The target is the tetratrico peptide repeat group 5 domain-containing protein from Tumebacillus.

Target sequence: MLSTTYHFLFDVEPALVCAHPDLDGLHCLAERLYQKGKLQQAEQLFLQALAHPELDVHTETKVSVLEHLGLIATRNKLYEDAVQYFELALQAIDQA

Starting nanobody, numbered sequentially rather than by an antibody scheme: QVQLQESGGGLVQAGGSLRLSCAASGSSLSIYRTGWYRQAPGKQRELLASILLGDLTAYADSVKDRFTISRDNAKNTVYLQINSLKPEDTAVYYCNSRTYSDDEPPKSYWGQGTQVTVSS

Predicted complex (target, then binder):
């Protein structure tokens, strides 16, 4: 059998292109869902990546997650939320 | 749909503190972005603090050292702790929750507000 992860994920754009659901895998799958316009699913995975215990030592990933959350908010016309996510991304850069 | 009710306002001396509450019913606040705003007479409403999805918090620069936003999911309530109050903090304080769905524009829900009055 290939991977039980791929079997479980067939109906949700499986992670055949993305790594396992560690931090890089969550980020990769979330970006793919975002590019396909599945904004609520992408947001859920970006939020899981945001809660990941290793995120704070991966500044580039943290910035990307926050920027995508801002982009999702923008596409949903939540412009004040979007600005706040972008400001948090800038803070993450400054603190690195 | 969510209904919001603010409480905890009142009259307080300069330098004092209050804890404002935004209690929600009808839906869990954990799936919403919730912010605290204030509006003084004759002024525009201003955003003070937010809890974004993922429990991220953000603050306006004018209040970031004095105000703290938090959420208690068990009570379905968002709080604003407001410390070192000044007369210029006198305003009606409102909470607002926003959400979106795949096929509808974003929805925004406001409470009725709670008055904070700071005496010198």

The structures here are computed, so every effect on binding is a prediction and not a measurement.

Round 1 makes the swaps S50→D + P106→T in the binder, where S50 in CDR2 hydrogen-bonds to target Q84 and P106 in CDR3 rests on target L78. Predicted affinity is much lower, and the starting sequence remains the working design. The variant has no reliable placement. An aspartate may be unwelcome near the acidic target residues E80 and D81, but either swap could be responsible.

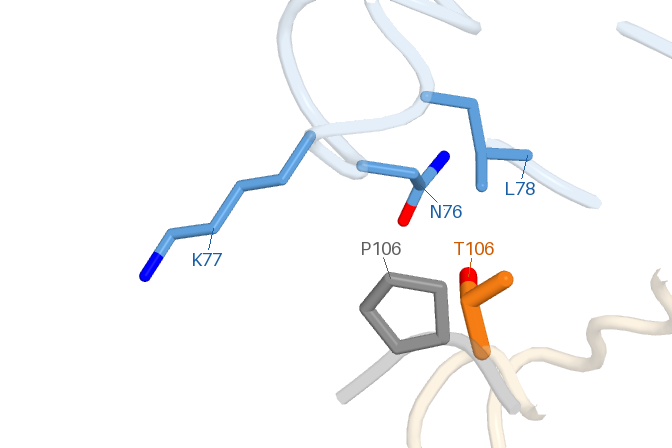
P106→T overlaid on the earlier pose near target N76, K77 and L78, with the old side chain gray, the new one orange and target residues blue. The close-ups each come from a single predicted structure, whose polar contacts are dashed; the discussion ignores those that don't recur across predictions.

Round 2 tests L56→W + D102→E. In CDR2, L56 lies against target L50, Y85 and L88, while D102 in CDR3 meets target Q40. The pair gives much higher predicted affinity and becomes the working design. W56 hydrogen-bonds to the backbone of target L50 and covers L50, D56, K62 and L88, whereas E102 only grazes the target. The pose shifts, bringing binder Y32 onto target L47 and D81 and breaking hydrogen bonds from binder L53 and Y100. The broad indole ring with its NH donor is the likelier contributor, though it is not tested alone.

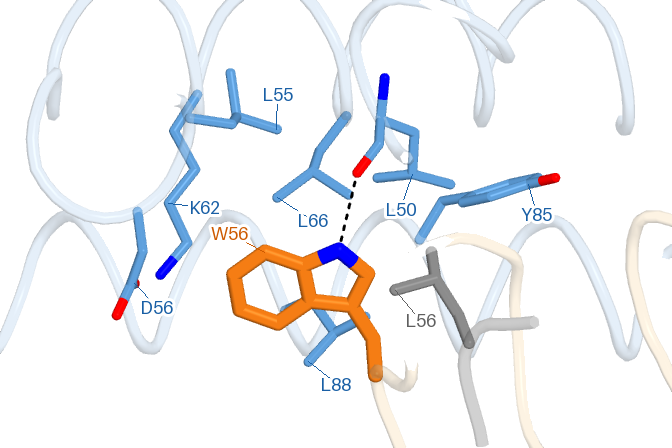
L56→W among target L50, D56, K62 and L88.

Round 3 makes the single swap L53→I at a CDR2 residue that contacts target L47. Predicted affinity falls sharply, and leucine stays. No dependable pose emerges. Isoleucine is similarly hydrophobic but branches closer to the backbone, which may fit poorly among its present neighbors.

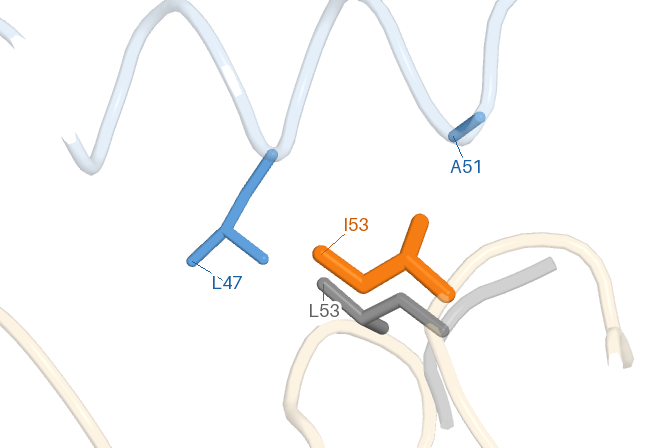
L53→I beside target L47 and A51.

Round 4 combines Y32→E + S101→Y. Y32 in CDR1 sits on target L47 and hydrogen-bonds to D81, and S101 in CDR3 just brushes target Q40. With much lower predicted affinity, the variant is dropped. Its placement is uncertain, but glutamate would plausibly give up the nonpolar contact and repel target D81. The added bulk at binder position 101 could also matter.

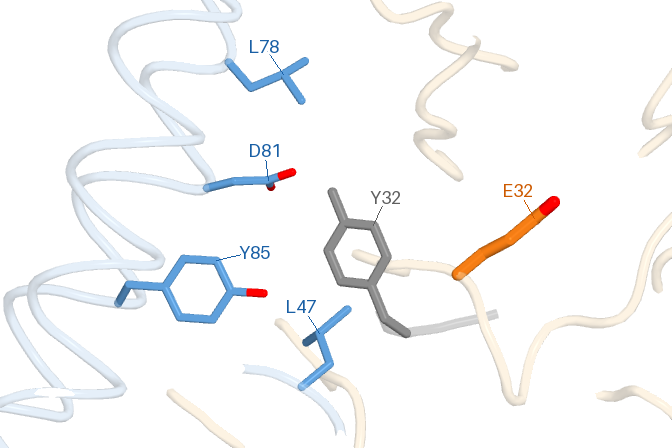
Y32→E near target L47 and D81.

Round 5 introduces R33→W + G54→F + W56→N + E102→T. R33 in CDR1 forms a salt bridge with target D81 and a hydrogen bond with Q84, and W56 covers the patch around target L50. G54 and E102 make only glancing contact. Predicted affinity is far lower, and none of the swaps is kept. The complex cannot be modeled with confidence, perhaps because a charge pair and a large ring are removed together.

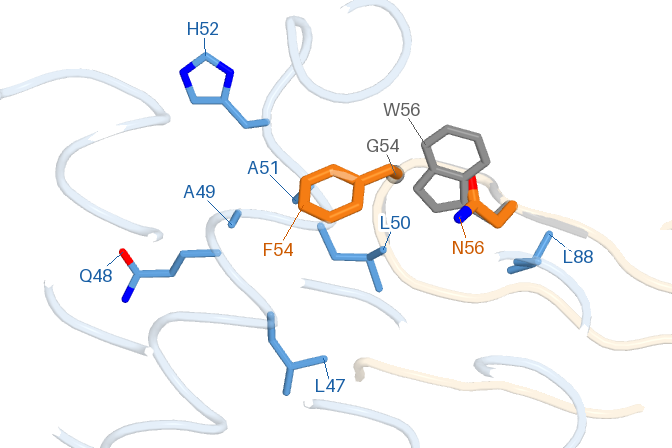
W56→N and G54→F overlaid on the earlier pose near target L50, A51 and L88.

Round 6 applies S50→Y + L52→D + R98→G + D103→S. In CDR2, S50 bonds to target Q84 and L52 lies on target L50, Q84 and Y85. In CDR3, R98 rests on target L78 and pairs with E80 and D81, while D103 skims Q40. The working design stands, since predicted affinity is much lower. No reliable pose is found. Placing a charge on a nonpolar patch, crowding the serine site and removing salt bridges are all possible causes.

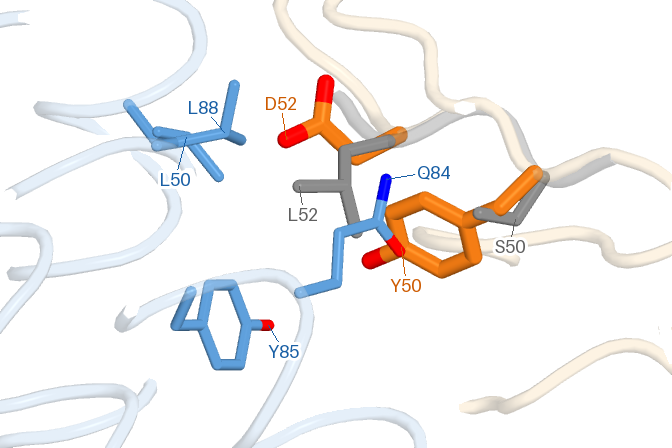
L52→D and S50→Y overlaid on the earlier pose near target L50, Q84 and Y85.

Round 7 tests P105→M at a CDR3 position that lightly touches target Q40 and N76. Predicted affinity is essentially unchanged, so proline is retained. M105 settles against target N76 as binder P106 loses its contact there, suggesting that one contact simply replaces another.

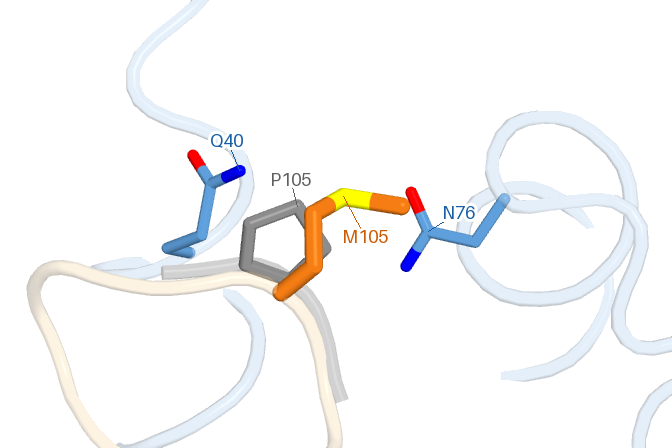
P105→M beside target Q40 and N76.

Round 8 pairs W56→I + R98→Y. W56 spans target L50, D56, K62 and L88, and R98 forms salt bridges with target E80 and D81. The result is a much lower predicted affinity, and both swaps are discarded. The pose is unresolved. Isoleucine lacks the reach and hydrogen-bond donor of tryptophan, and tyrosine lacks the charge of arginine, so either loss might explain it.

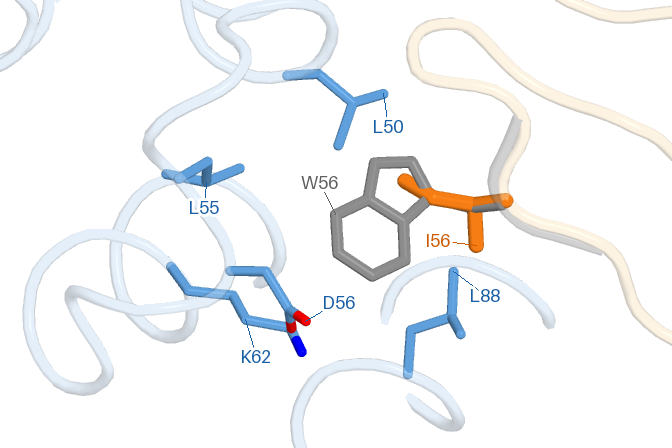
W56→I overlaid on the earlier pose near target L50, D56, K62 and L88.

Round 9 makes Y32→N + R33→N + R98→N + P105→G. The tyrosine and both arginines converge on target D81, and P105 is marginal to the interface. Predicted affinity drops far below that of the working design, which is kept. The binder adopts a different pose, with N33 hydrogen-bonding to target Q44, N32 and N98 making faint contact, and G105 making no lasting contact. Neutral amides probably cannot hold the acidic patch as the arginines do.

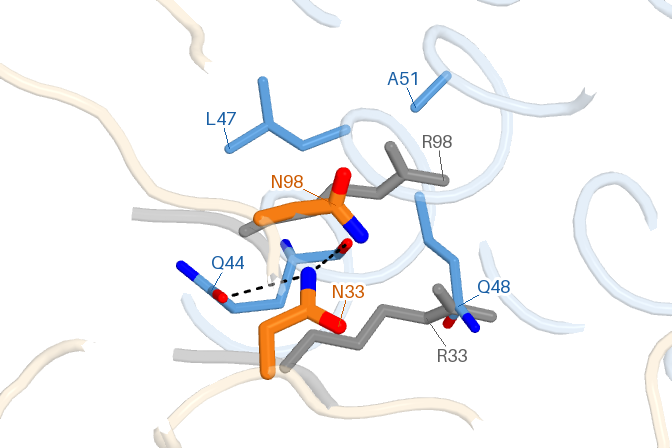
R33→N and R98→N near target Q44, L47, Q48 and A51, with the old binder overlaid on the new pose.

Round 10 tests A58→V, where the CDR2 alanine touches target Q84. Predicted affinity is higher, and the valine joins the working design. V58 keeps that contact and also reaches target L88, although binder L52 loses touch with Q84. The extra methyl groups likely fill space beside the target leucine.

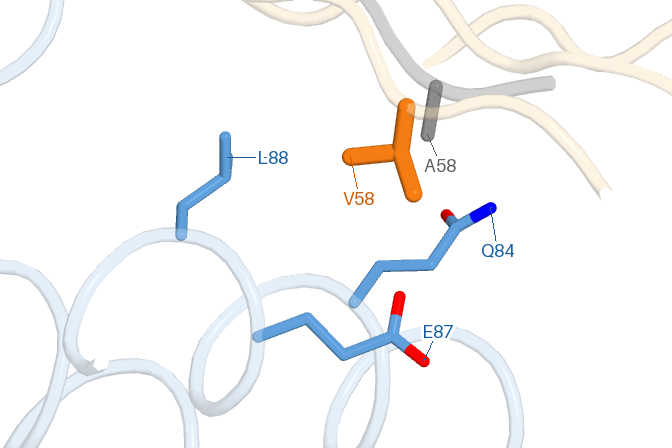
A58→V near target Q84, E87 and L88.

Round 11 makes S28→T at a CDR1 position with no persistent target contact. The swap leaves predicted affinity about the same and is not adopted. T28 also stays clear of the target, consistent with a position outside the interface.

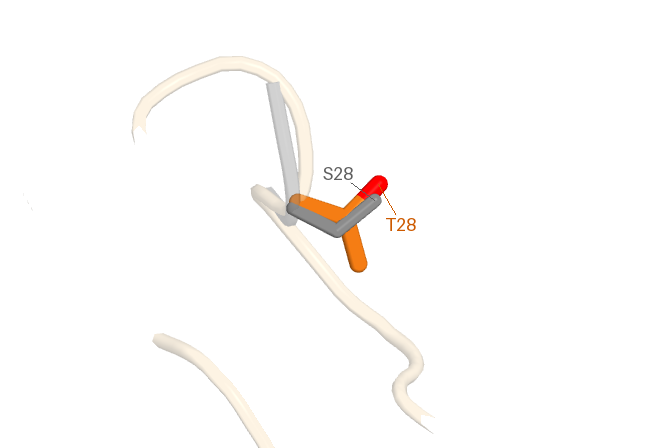
S28→T, with no target residue close enough to draw.

Round 12 returns to L53→I, now alongside V58, with the leucine still resting on target L47. Predicted affinity is much lower, and leucine stays. I53 contacts target A51 instead, while binder Y32 loses its contacts with target L47 and D81 and binder R98 no longer lies against D81. The swap appears to disturb its neighbors, particularly the tyrosine.

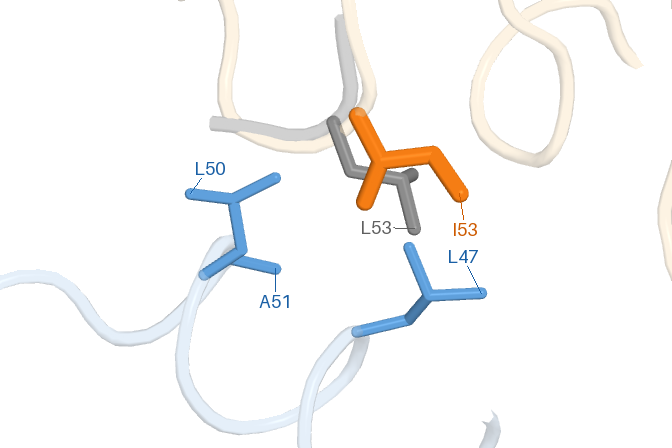
L53→I near target L47, L50 and A51.

Round 13 combines W56→D + V58→H + R98→L + S101→T. W56 covers the target L50 patch, V58 touches target Q84 and L88, R98 pairs with target E80 and D81, and S101 grazes target Q40. Predicted affinity is lower, so the working design is unchanged. The binder moves to another pose in which L98 meets target V83 and E87, H58 brushes E80, and binder D56 and T101 lack steady contacts. The new nonpolar contact apparently does not make up for the lost ring and salt bridges.

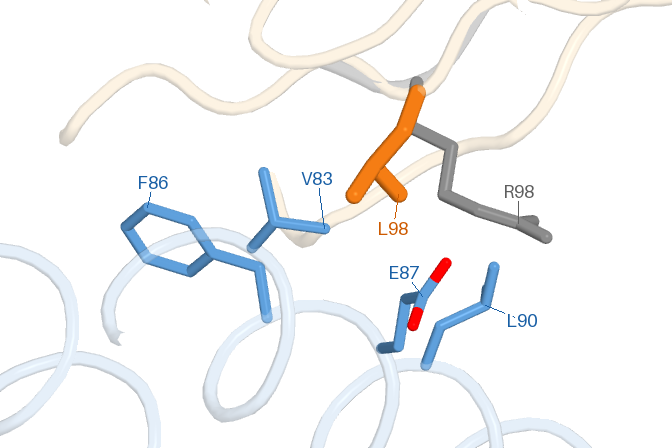
R98→L near target V83 and E87, with the old binder overlaid on the new pose.

Round 14 tests L53→K + V58→H. L53 lies on target L47, and V58 on target Q84 and L88. Together the swaps give much lower predicted affinity and are set aside. The model yields no trustworthy pose. Both put more polar groups beside target leucines, which may be unfavorable.

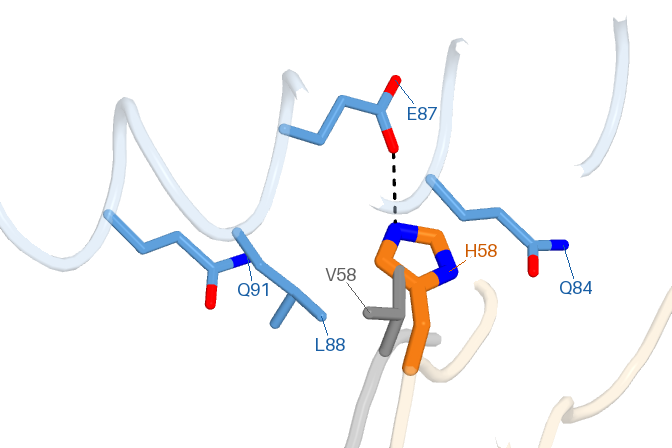
V58→H near target Q84 and L88.

Round 15 introduces L29→S + Y32→I + L53→I + K107→E. Y32 and L53 both contact target L47, and Y32 also bonds to D81, whereas L29 in CDR1 and K107 in CDR3 have no steady contact. Predicted affinity is higher, and all four swaps enter the working design. I32 holds target L47, I53 lies on target L50 and A51, and S29 and E107 remain away from the target.

Elsewhere, binder framework L47 reaches target Q84, W56 regains target L88, and the S101 backbone bonds to target Q40. Binder R33 and V58 lose their contacts with Q84, and R33 sits less closely on D81. Because L53→I alone is unfavorable in rounds 3 and 12, its effect seems to depend on context. The smaller residue at binder position 32 may accommodate it, but no variant isolates that pairing.

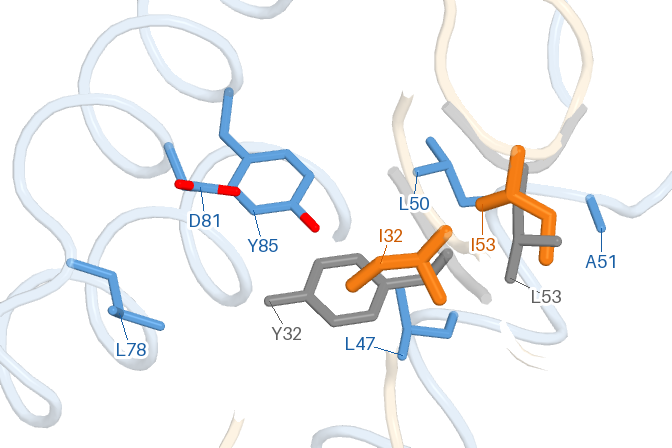
Y32→I and L53→I near target L47, L50, A51 and D81.

Round 16 makes S50→Q + W56→F + E102→Q + P106→L. S50 bonds to target Q84, W56 spans target L50, L55, D56, K62 and L88, the E102 backbone bonds to target Q40, and P106 rests on target L78. Predicted affinity is far lower, and the swaps are rejected. The binding mode is uncertain. Phenylalanine cannot donate the indole hydrogen bond and glutamine may be too long for the serine site, though their effects cannot be separated from the other swaps.

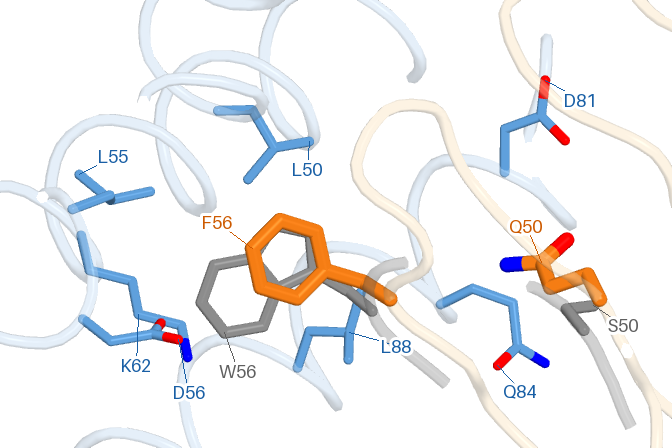
W56→F and S50→Q near target L50, Q84 and L88.

The best design overall is that of round 15, carrying L29→S + Y32→I + L53→I + L56→W + A58→V + D102→E + K107→E. Its predicted affinity is much higher than that of the starting nanobody, and its interface is modeled with confidence.

Final sequence: QVQLQESGGGLVQAGGSLRLSCAASGSSSSIIRTGWYRQAPGKQRELLASILIGDWTVYADSVKDRFTISRDNAKNTVYLQINSLKPEDTAVYYCNSRTYSEDEPPESYWGQGTQVTVSS

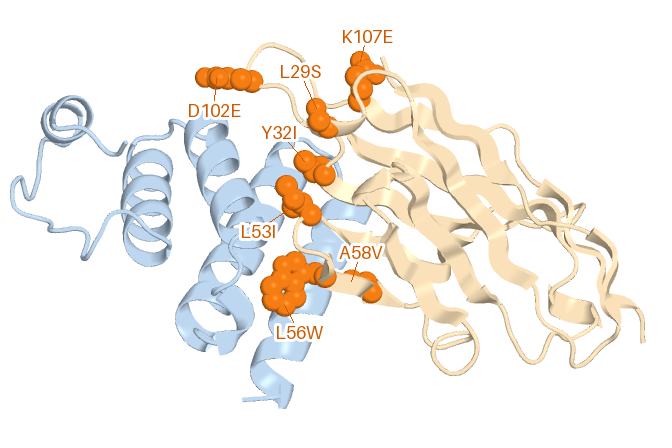
The final complex, with the target pale blue, the binder pale orange and side chains that differ from the start as orange spheres.

The predictions favor a binder that covers the nonpolar faces of the target helices while complementing their acidic patch. On the nonpolar side, tryptophan at binder position 56 spans target L50 to L88 and donates a hydrogen bond to the target backbone. Compact hydrophobic residues surround it: V58 on target E87 and L88, L52 on Y85, I53 on L50 and A51, and I32 on L47. At the acidic patch, binder R33 and R98 pair with target D81, framework Y37 bonds to E80, and the small S50 bonds to nearby Q84. In CDR3, Y100 lies along target Q40, E43, Q44 and L47, the backbone of residues 101 and 102 bonds to Q40, and P106 covers L78.

The predictions argue against replacing the tryptophan, either arginine or S50, and against charged or polar groups facing the target leucines, although this evidence comes from combined swaps. Isoleucine at binder position 53 is disfavored as a lone change and is favored only with its round 15 companions. The swaps tested at peripheral binder positions 28 and 105 offer no predicted gain on their own.